Nanobody design against an Actinomycetota ABM domain-containing protein

Target, an ABM domain-containing protein from Actinomycetota: MVVHEEIETEATMPTPTDDDRDLLTVIARMRAKPGREADLRAELEKLIEPTTKEDGYVNYDLYQGVDDPAVFFFYENWESEEKLGAHLQTPHLVHFQNVMGDLLDGELVIQKLKRIA

Starting nanobody (VHH): EVQLVESGGGLVQPGGSLRLSCAASGFTISDYDMSWVRQAPGKGLEWIGRIAFFGTTYYNPSLKSLVTISRDNSKNTLYLQMNSLRAEDTATYYCAKEKGLLWGPKPSWDFDYWGQGTTVTVSS

Structure prediction before any mutation:
């Protein structure tokens, strides 16, 4: 949502749709246990700012279901699978791993994708 | 239908090497964490290690110097390379699909599918 208010040539964060690199796209889907939606959301939001500082980060966008607020979704792009692996071993992701079992209804589902169009 | 089929077991002399294979069908192995586990005759299960869905491997510290886990995603196949085998490595070796994504050094015993195992006998 950041509006560009630049009066000089300051680069903005590129979006994956404008990026022609051979990126690894990741879709991570999860569902909160009933009554834990706000708790899961809070834990997921903690991941965003530290992730923006990681090597190989391109984007890390959190979504919630429009009709089902228990559903949460990350849309991510990484420069490589190696960079994704490093991300998952950071202290902030290790923390989430340690708490997610108390918050999730079912399993975290991750798909690794390549943009083809 | 999910299936895991281990192969490559047999008789090997002490100090020898062996590579076990685990052919997977019904799912894509690179979307999950996959483990190797073994059971020596008359003993309980022992976790050998894991390859995480992003390709990093984690090992039981007591076995780390003896084993290497790898995979070939194009063949949907998991491998266990074993070197410098000893009599105590005699066991049935299983590959297993982890139910959740744990990624890390801690063993997991939460497997939703197992193979039937392949037997390795280390004997002179």
């Amino acid at each position: 949502m950041v509006v560009h208010e630049e009066i000089e040539t300051e680069a903005t964060m590129p979006t994956p749709t404008d990026d022609d690199r051979d990126l690894l796209t990741v879709i991570a889907r999860m569902r909160a246990k009933p009554g834990r939606e706000a708790d899961l959301r809070a834990e997921l939001e903690k991941l965003i700012e530290p992730t923006t500082k990681e090597d190989g980060y391109v984007n890390y966008d959190l979504y919630q279901g429009v009709d089902d607020p228990a559903v949460f979704f990350f849309y991510e792009n990484w420069e490589s699978e190696e960079k994704l692996g490093a991300h998952l071993q950071t202290p902030h992701l290790v923390h989430f791993q340690n708490v997610m079992g108390d918050l999730l209804d079912g399993e975290l589902v991750i798909q690794k994708l390549k943009r083809i169009a | 239908e999910v299936q895991l089929v281990e192969s490559g077991g047999g008789l090997v002399q002490p100090g020898g090497s062996l590579r076990l294979s685990c052919a997977a069908s019904g799912f894509t192995i690179s979307d999950y964490d996959m483990s190797w586990v073994r059971q020596a005759p008359g003993k309980g299960l022992e976790w050998i290690g894991r390859i995480a869905f992003f390709g990093t491997t984690y090992y039981n510290p007591s076995l780390k110097s003896l084993v290497t886990i790898s995979r070939d995603n194009s063949k949907n196949t998991l491998y266990l390379q074993m070197n410098s085998l000893r009599a105590e490595d005699t066991a049935t070796y299983y590959c297993a699909k982890e139910k959740g994504l744990l990624w890390g050094p801690k063993p997991s015993w939460d497997f939703d599918y197992w193979g039937q195992g392949t037997t390795v006998t280390v004997s002179s």

The site lay between a helical stretch of the target, from Glu81 to Gly101, and the loop and strand running from Glu107 to Lys112. Numbering is sequential along each chain and follows no antibody scheme. All structures and effects on binding here came from computational prediction, and none was measured.

At the start, the binder's CDR2 residue Phe53 lay against target Leu88, Ile110 and Lys112, with Phe54 on the helix beside it and Tyr58 hydrogen bonded to target Gln89. In CDR3, Leu101 touched target Ile110, and Trp103 rested on target Leu88, Gln97 and Leu108. Each round tested a binder mutation on the running best.

Round 1 tried Phe54Leu in CDR2, and predicted binding was far weaker. The phenylalanine had covered target Gly85, Leu88 and Gln89, whereas the leucine variant could not be placed reliably on the target. A helical glycine leaves a shallow patch that a flat ring may cover better than a branched side chain. The starting design remained the running best.

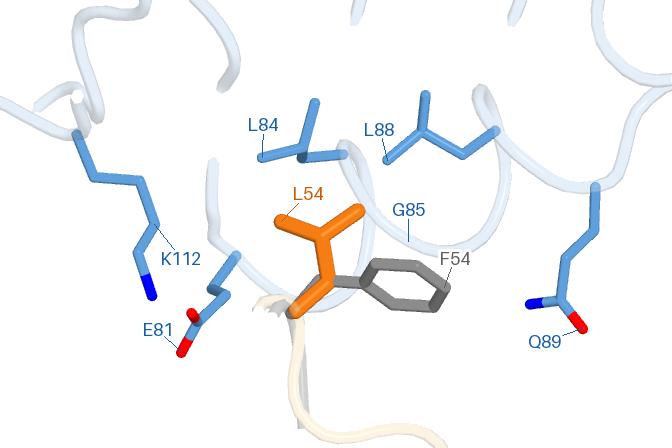
Phe54Leu laid onto the earlier pose, with the old side chain in gray, the new one in orange, and target Glu81, Leu84, Gly85, Leu88, Gln89 and Lys112 in blue. Only one of the repeated predictions is pictured each time, with dashes for its possible hydrogen bonds; the text counts only contacts that most of the models share.

In round 2, Phe54Val was computed to be strongly unfavorable. Again no dependable binding arrangement emerged. Valine is shorter still than leucine, and together the two results suggested that hydrophobicity alone could not replace the ring's reach and broad face. Phe54 stayed.

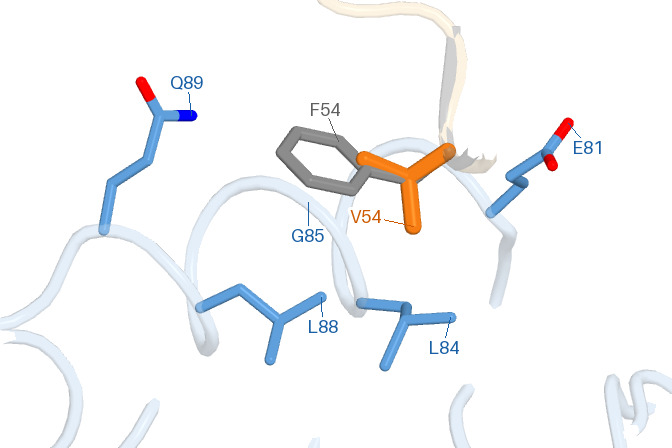
Phe54Val laid onto the earlier pose, with target Glu81, Leu84, Gly85, Leu88 and Gln89.

Round 3 made Trp103Tyr in CDR3, and predicted affinity was much lower. Besides its packing, the tryptophan had hydrogen bonded through its side chain to the backbone of target Leu88, and through its own backbone to target Gln97. With tyrosine, the binder's position became uncertain. The smaller ring probably could not fill the space occupied by the indole, and Trp103 was retained.

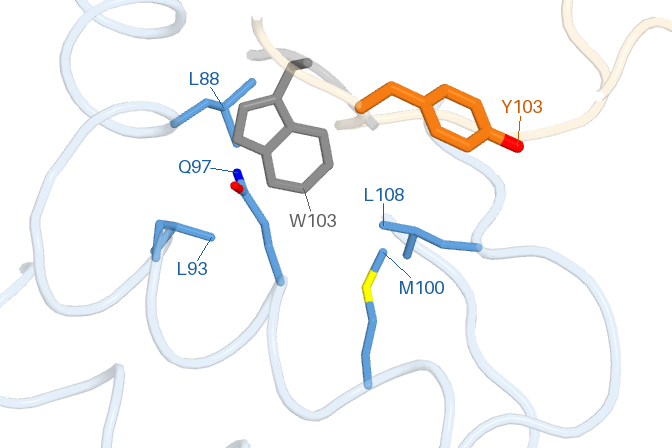
Trp103Tyr with target Leu88, Leu93, Gln97, Met100 and Leu108.

With Asp33Asn in CDR1, the round 4 design was predicted to bind better and became the running best. Neither residue made a consistent contact with the target. Elsewhere, binder Trp103 gained packing against target Leu93 and a hydrogen bond to its backbone, while binder Phe53 stopped packing against target Lys112 and binder Leu102 lost its backbone hydrogen bond to target Gln97. Removing the negative charge may have let nearby loops settle differently, but the contacts gave no direct explanation.

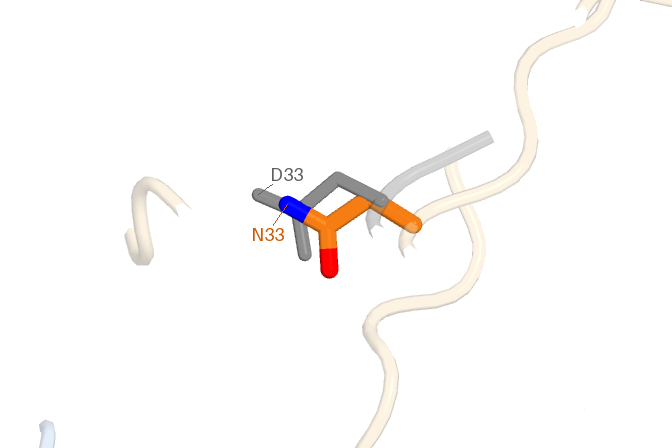
Asp33Asn, with no target residue close enough to be drawn.

Round 5 tested Tyr58Leu in CDR2, which left predicted binding about the same. The hydrogen bond to target Gln89 disappeared, and leucine found no lasting partner. Meanwhile binder Phe54 reached target Leu84, the backbone of binder Gly104 bonded to target Gln97, and binder Asp110 was no longer near the like charge of target Glu107. These changes may have offset the loss. The mutation was not carried forward.

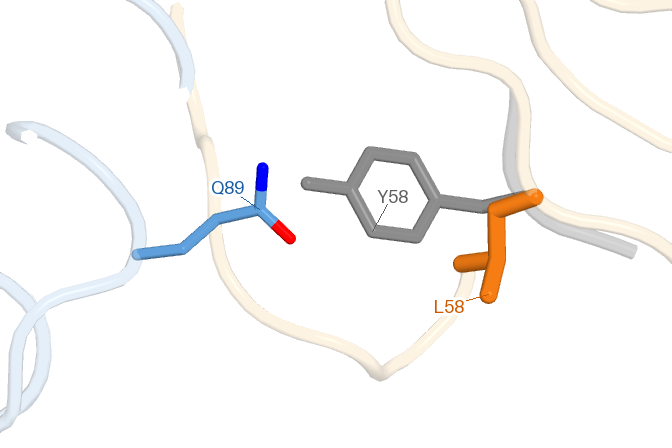
Tyr58Leu with target Gln89.

The predicted effect of Tyr58Gln, in round 6, was strongly negative. Glutamine could in principle have replaced the hydrogen bond to target Gln89, yet the variant had no well-defined placement. Since leucine had given up that bond at no evident cost, its loss did not explain the result. Tyr58 stayed.

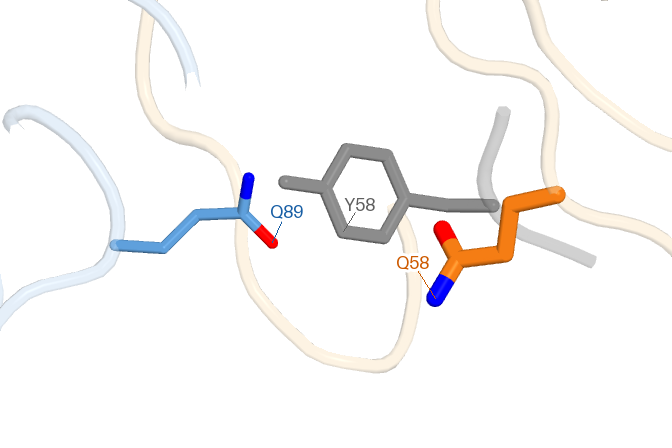
Tyr58Gln with target Gln89.

Round 7 introduced Gly100Arg in CDR3, and predicted affinity was much higher. The glycine had only grazed target Glu107, while the arginine lay against target Val109, and the binder shifted on the site. Binder Phe53 gained target Leu84. A backbone hydrogen bond to target Lys112 now came from binder Asp31 in place of those from Ser30 and Phe53, although Asp31 also approached the like charge of target Glu81. Binder Tyr58 exchanged target Gln89 for Gln97.

No salt bridge appeared for the arginine, so the benefit plausibly came from its long aliphatic portion covering the valine and from the new seating. In this pose, binder Leu101 and Trp103 paired backbone to backbone with target Ile110 and Leu108, respectively. The design carrying Asp33Asn and Gly100Arg became the running best.

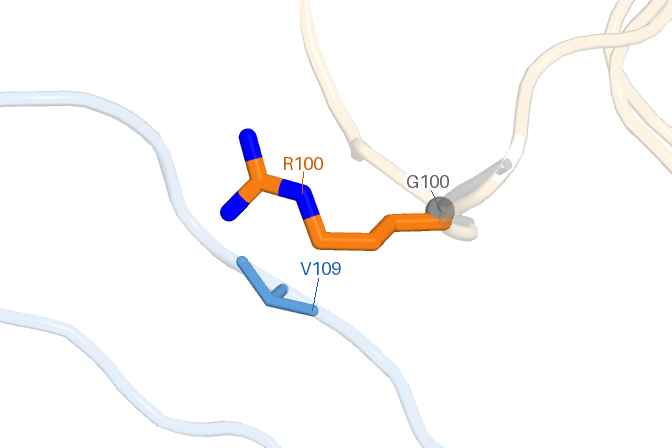
Gly100Arg with target Val109, the old binder laid onto the new pose.

In round 8, Gly104Leu in CDR3 was computed to be unfavorable. Where glycine had just brushed target Gln97 and Met100, leucine pressed against target Val94 and Gln97. The binder moved again, restoring its Ser30 and Phe53 backbone bonds to target Lys112 at the expense of the Asp31 bond, and its Phe54 replaced Phe53 on target Leu84. The added bulk seemed to undo part of the previous rearrangement, and Gly104 was kept.

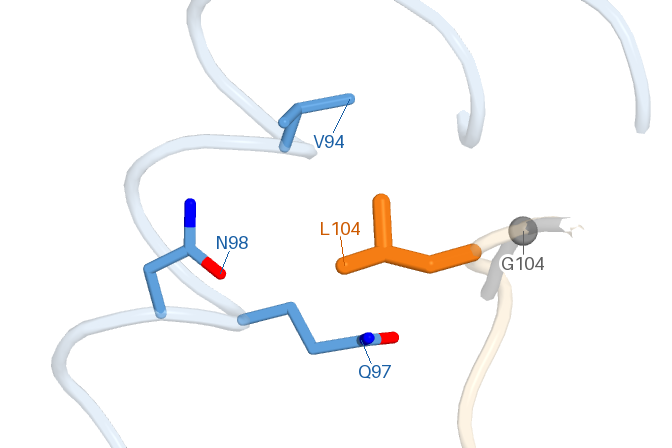
Gly104Leu with target Val94, Gln97 and Asn98, the old binder laid onto the new pose.

Round 9 tried Tyr58Phe, and the variant was predicted to bind far worse. The ring still touched target Gln97 but, lacking the hydroxyl, could not hydrogen bond to it. Binder Thr56 also lost its hydrogen bond to target Gln89, and binder Trp103 lost its packing against target Leu93 and Phe96. In this pose the tyrosine may have helped hold neighboring contacts in place. It was retained.

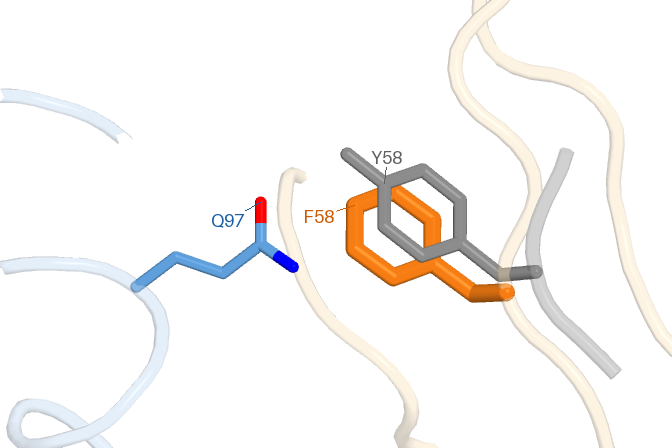
Tyr58Phe with target Gln97.

Round 10 returned to Tyr58Leu, now alongside Arg100, and predicted binding was weaker. Both the hydrogen bond and the packing against target Gln97 were lost. Binder Asp31 traded its backbone bond to target Lys112 for a salt bridge, and the backbone of binder Gly104 bonded to target Gln97, which may be why leucine cost less than phenylalanine. A mutation that had been neutral in round 5 was thus a setback in the new pose, and it was dropped.

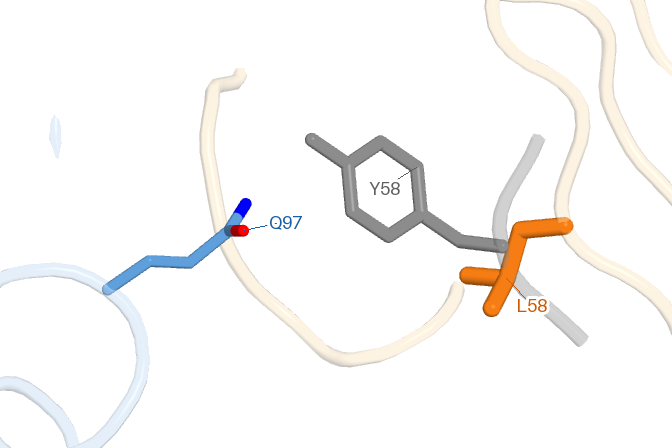
Tyr58Leu with target Gln97.

Leu101Ile in CDR3, tested in round 11, left predicted affinity essentially unchanged. Both isomers lay against target Ile110 and Lys112 and made the same main-chain hydrogen bond with Ile110, while binder Phe53 added a contact with target Glu81. A similarly sized hydrophobic side chain apparently served equally well. The running best kept Leu101.

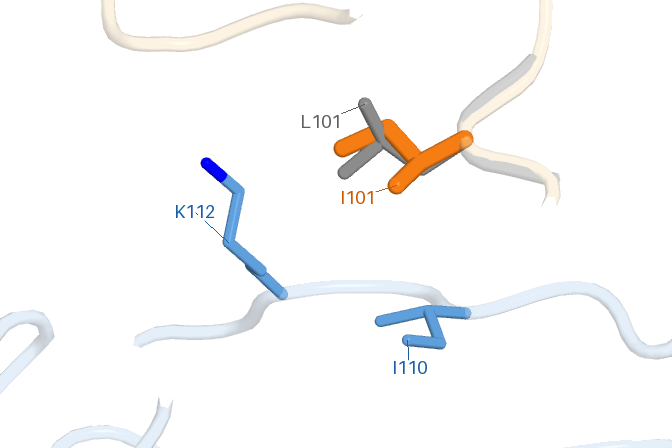
Leu101Ile with target Ile110 and Lys112.

Round 12 made Trp103Asn, with a strongly negative predicted effect. By then the tryptophan was nestled among target Leu88, Leu93, Phe96, Gln97, Met100, Leu108 and Ile110. The asparagine variant gave no trustworthy model of the complex. A small polar amide would leave this mostly hydrophobic pocket unfilled, consistent with the need for bulk suggested by tyrosine. Trp103 stayed.

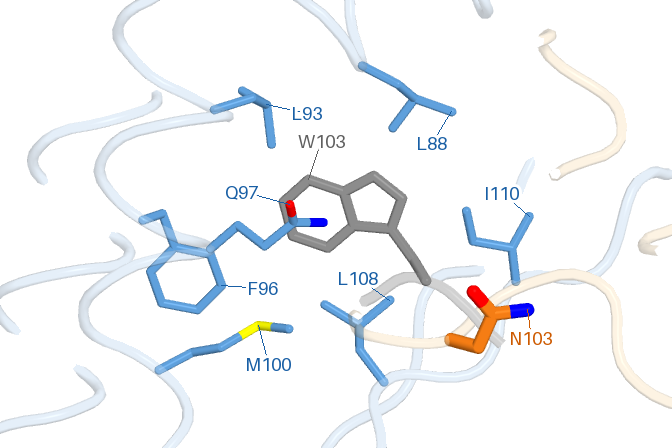
Trp103Asn laid onto the earlier pose, with target Leu88, Leu93, Phe96, Gln97, Met100, Leu108 and Ile110.

In round 13, Leu102Gly in CDR3 made predicted binding much weaker. The leucine had covered target Glu107 and Val109, but glycine only skimmed target Gln97. The binder shifted, its Ser30 and Phe53 again taking over the backbone bonding to target Lys112, and Phe53 left target Leu84. Binder Arg100 gained contact with target Glu107. Lost packing and a more flexible loop may both have contributed, and Leu102 was kept.

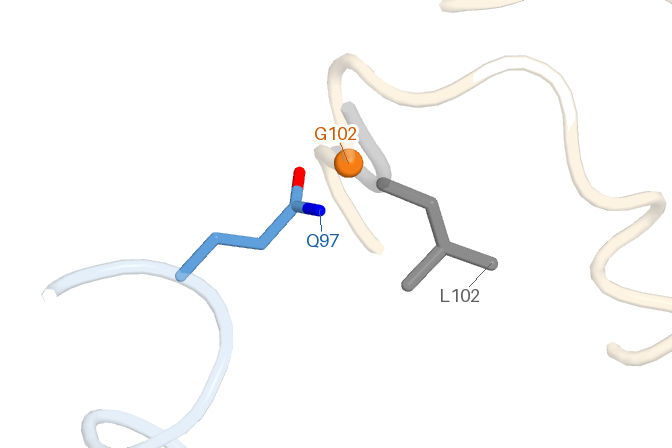
Leu102Gly with target Gln97, the old binder laid onto the new pose.

Tyr58Glu, in round 14, was computed to be highly unfavorable. Glutamate kept neither of the tyrosine's interactions with target Gln97. Binder Pro105 also came away from that residue, and binder Asp31 lost its backbone bond to target Lys112. A flexible, charged side chain appeared to be a poor substitute for a hydroxyl held on a rigid ring. The running best was unchanged.

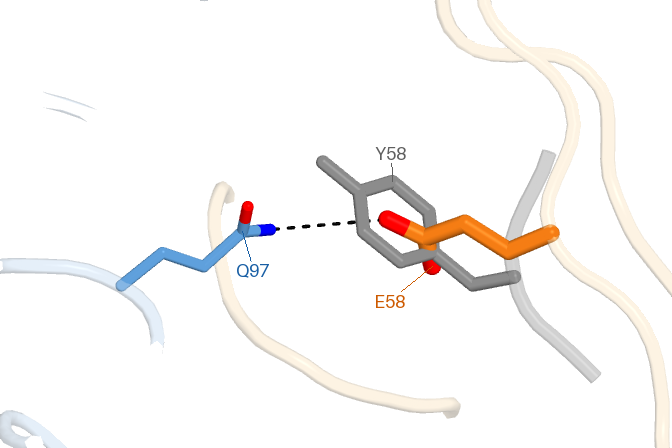
Tyr58Glu with target Gln97.

Round 15 tested Phe53Pro in CDR2, and predicted affinity was far lower. The phenylalanine had rested on target Leu84 and Leu88, whereas the proline variant had no clear position on the target. Proline removes the aromatic surface and restricts the backbone, and either change could have been responsible. The mutation was discarded.

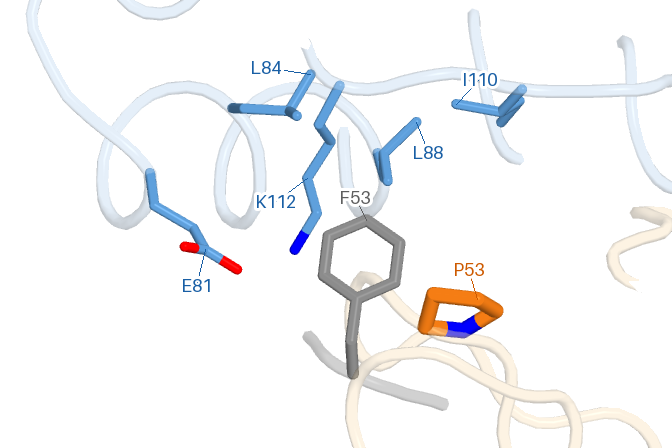
Phe53Pro with target Glu81, Leu84, Leu88, Ile110 and Lys112.

The best design overall was that of round 7, carrying Asp33Asn and Gly100Arg. It was predicted to bind far better than the starting nanobody, and its interface was modelled with confidence.

Final nanobody: EVQLVESGGGLVQPGGSLRLSCAASGFTISDYNMSWVRQAPGKGLEWIGRIAFFGTTYYNPSLKSLVTISRDNSKNTLYLQMNSLRAEDTATYYCAKEKRLLWGPKPSWDFDYWGQGTTVTVSS

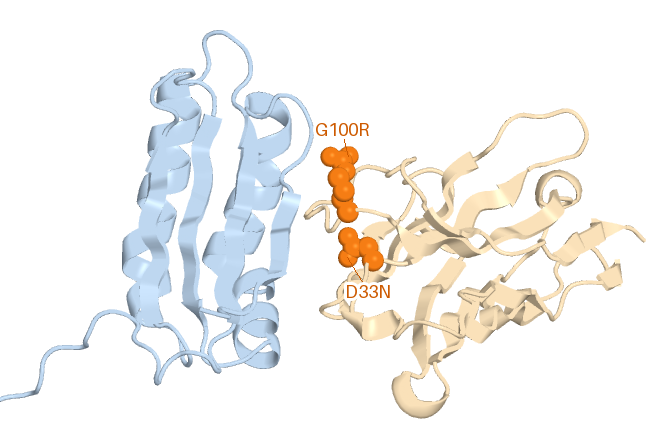
The whole final complex, with the target in pale blue, the binder in pale orange, and the side chains from Asp33Asn and Gly100Arg as orange spheres.

For this target, the predictions favored a CDR3 that paired its backbone with target Leu108 and Ile110 and set a tryptophan at binder position 103 into the hydrophobic pocket between helix and strand. Around it, they favored Arg100 and Leu102 covering target Val109, either leucine or isoleucine at binder position 101, and glycine over leucine at 104. In CDR2, they favored phenylalanines at 53 and 54 against the target helix around Leu88, and tyrosine at 58 offering both ring and hydroxyl to target Gln97. Neutral asparagine was preferred to aspartate at binder position 33, apparently indirectly. The changes to avoid, by these predictions, were shrinking the aromatic residues, removing the Tyr58 hydroxyl, stripping the Leu102 side chain and adding bulk at position 104.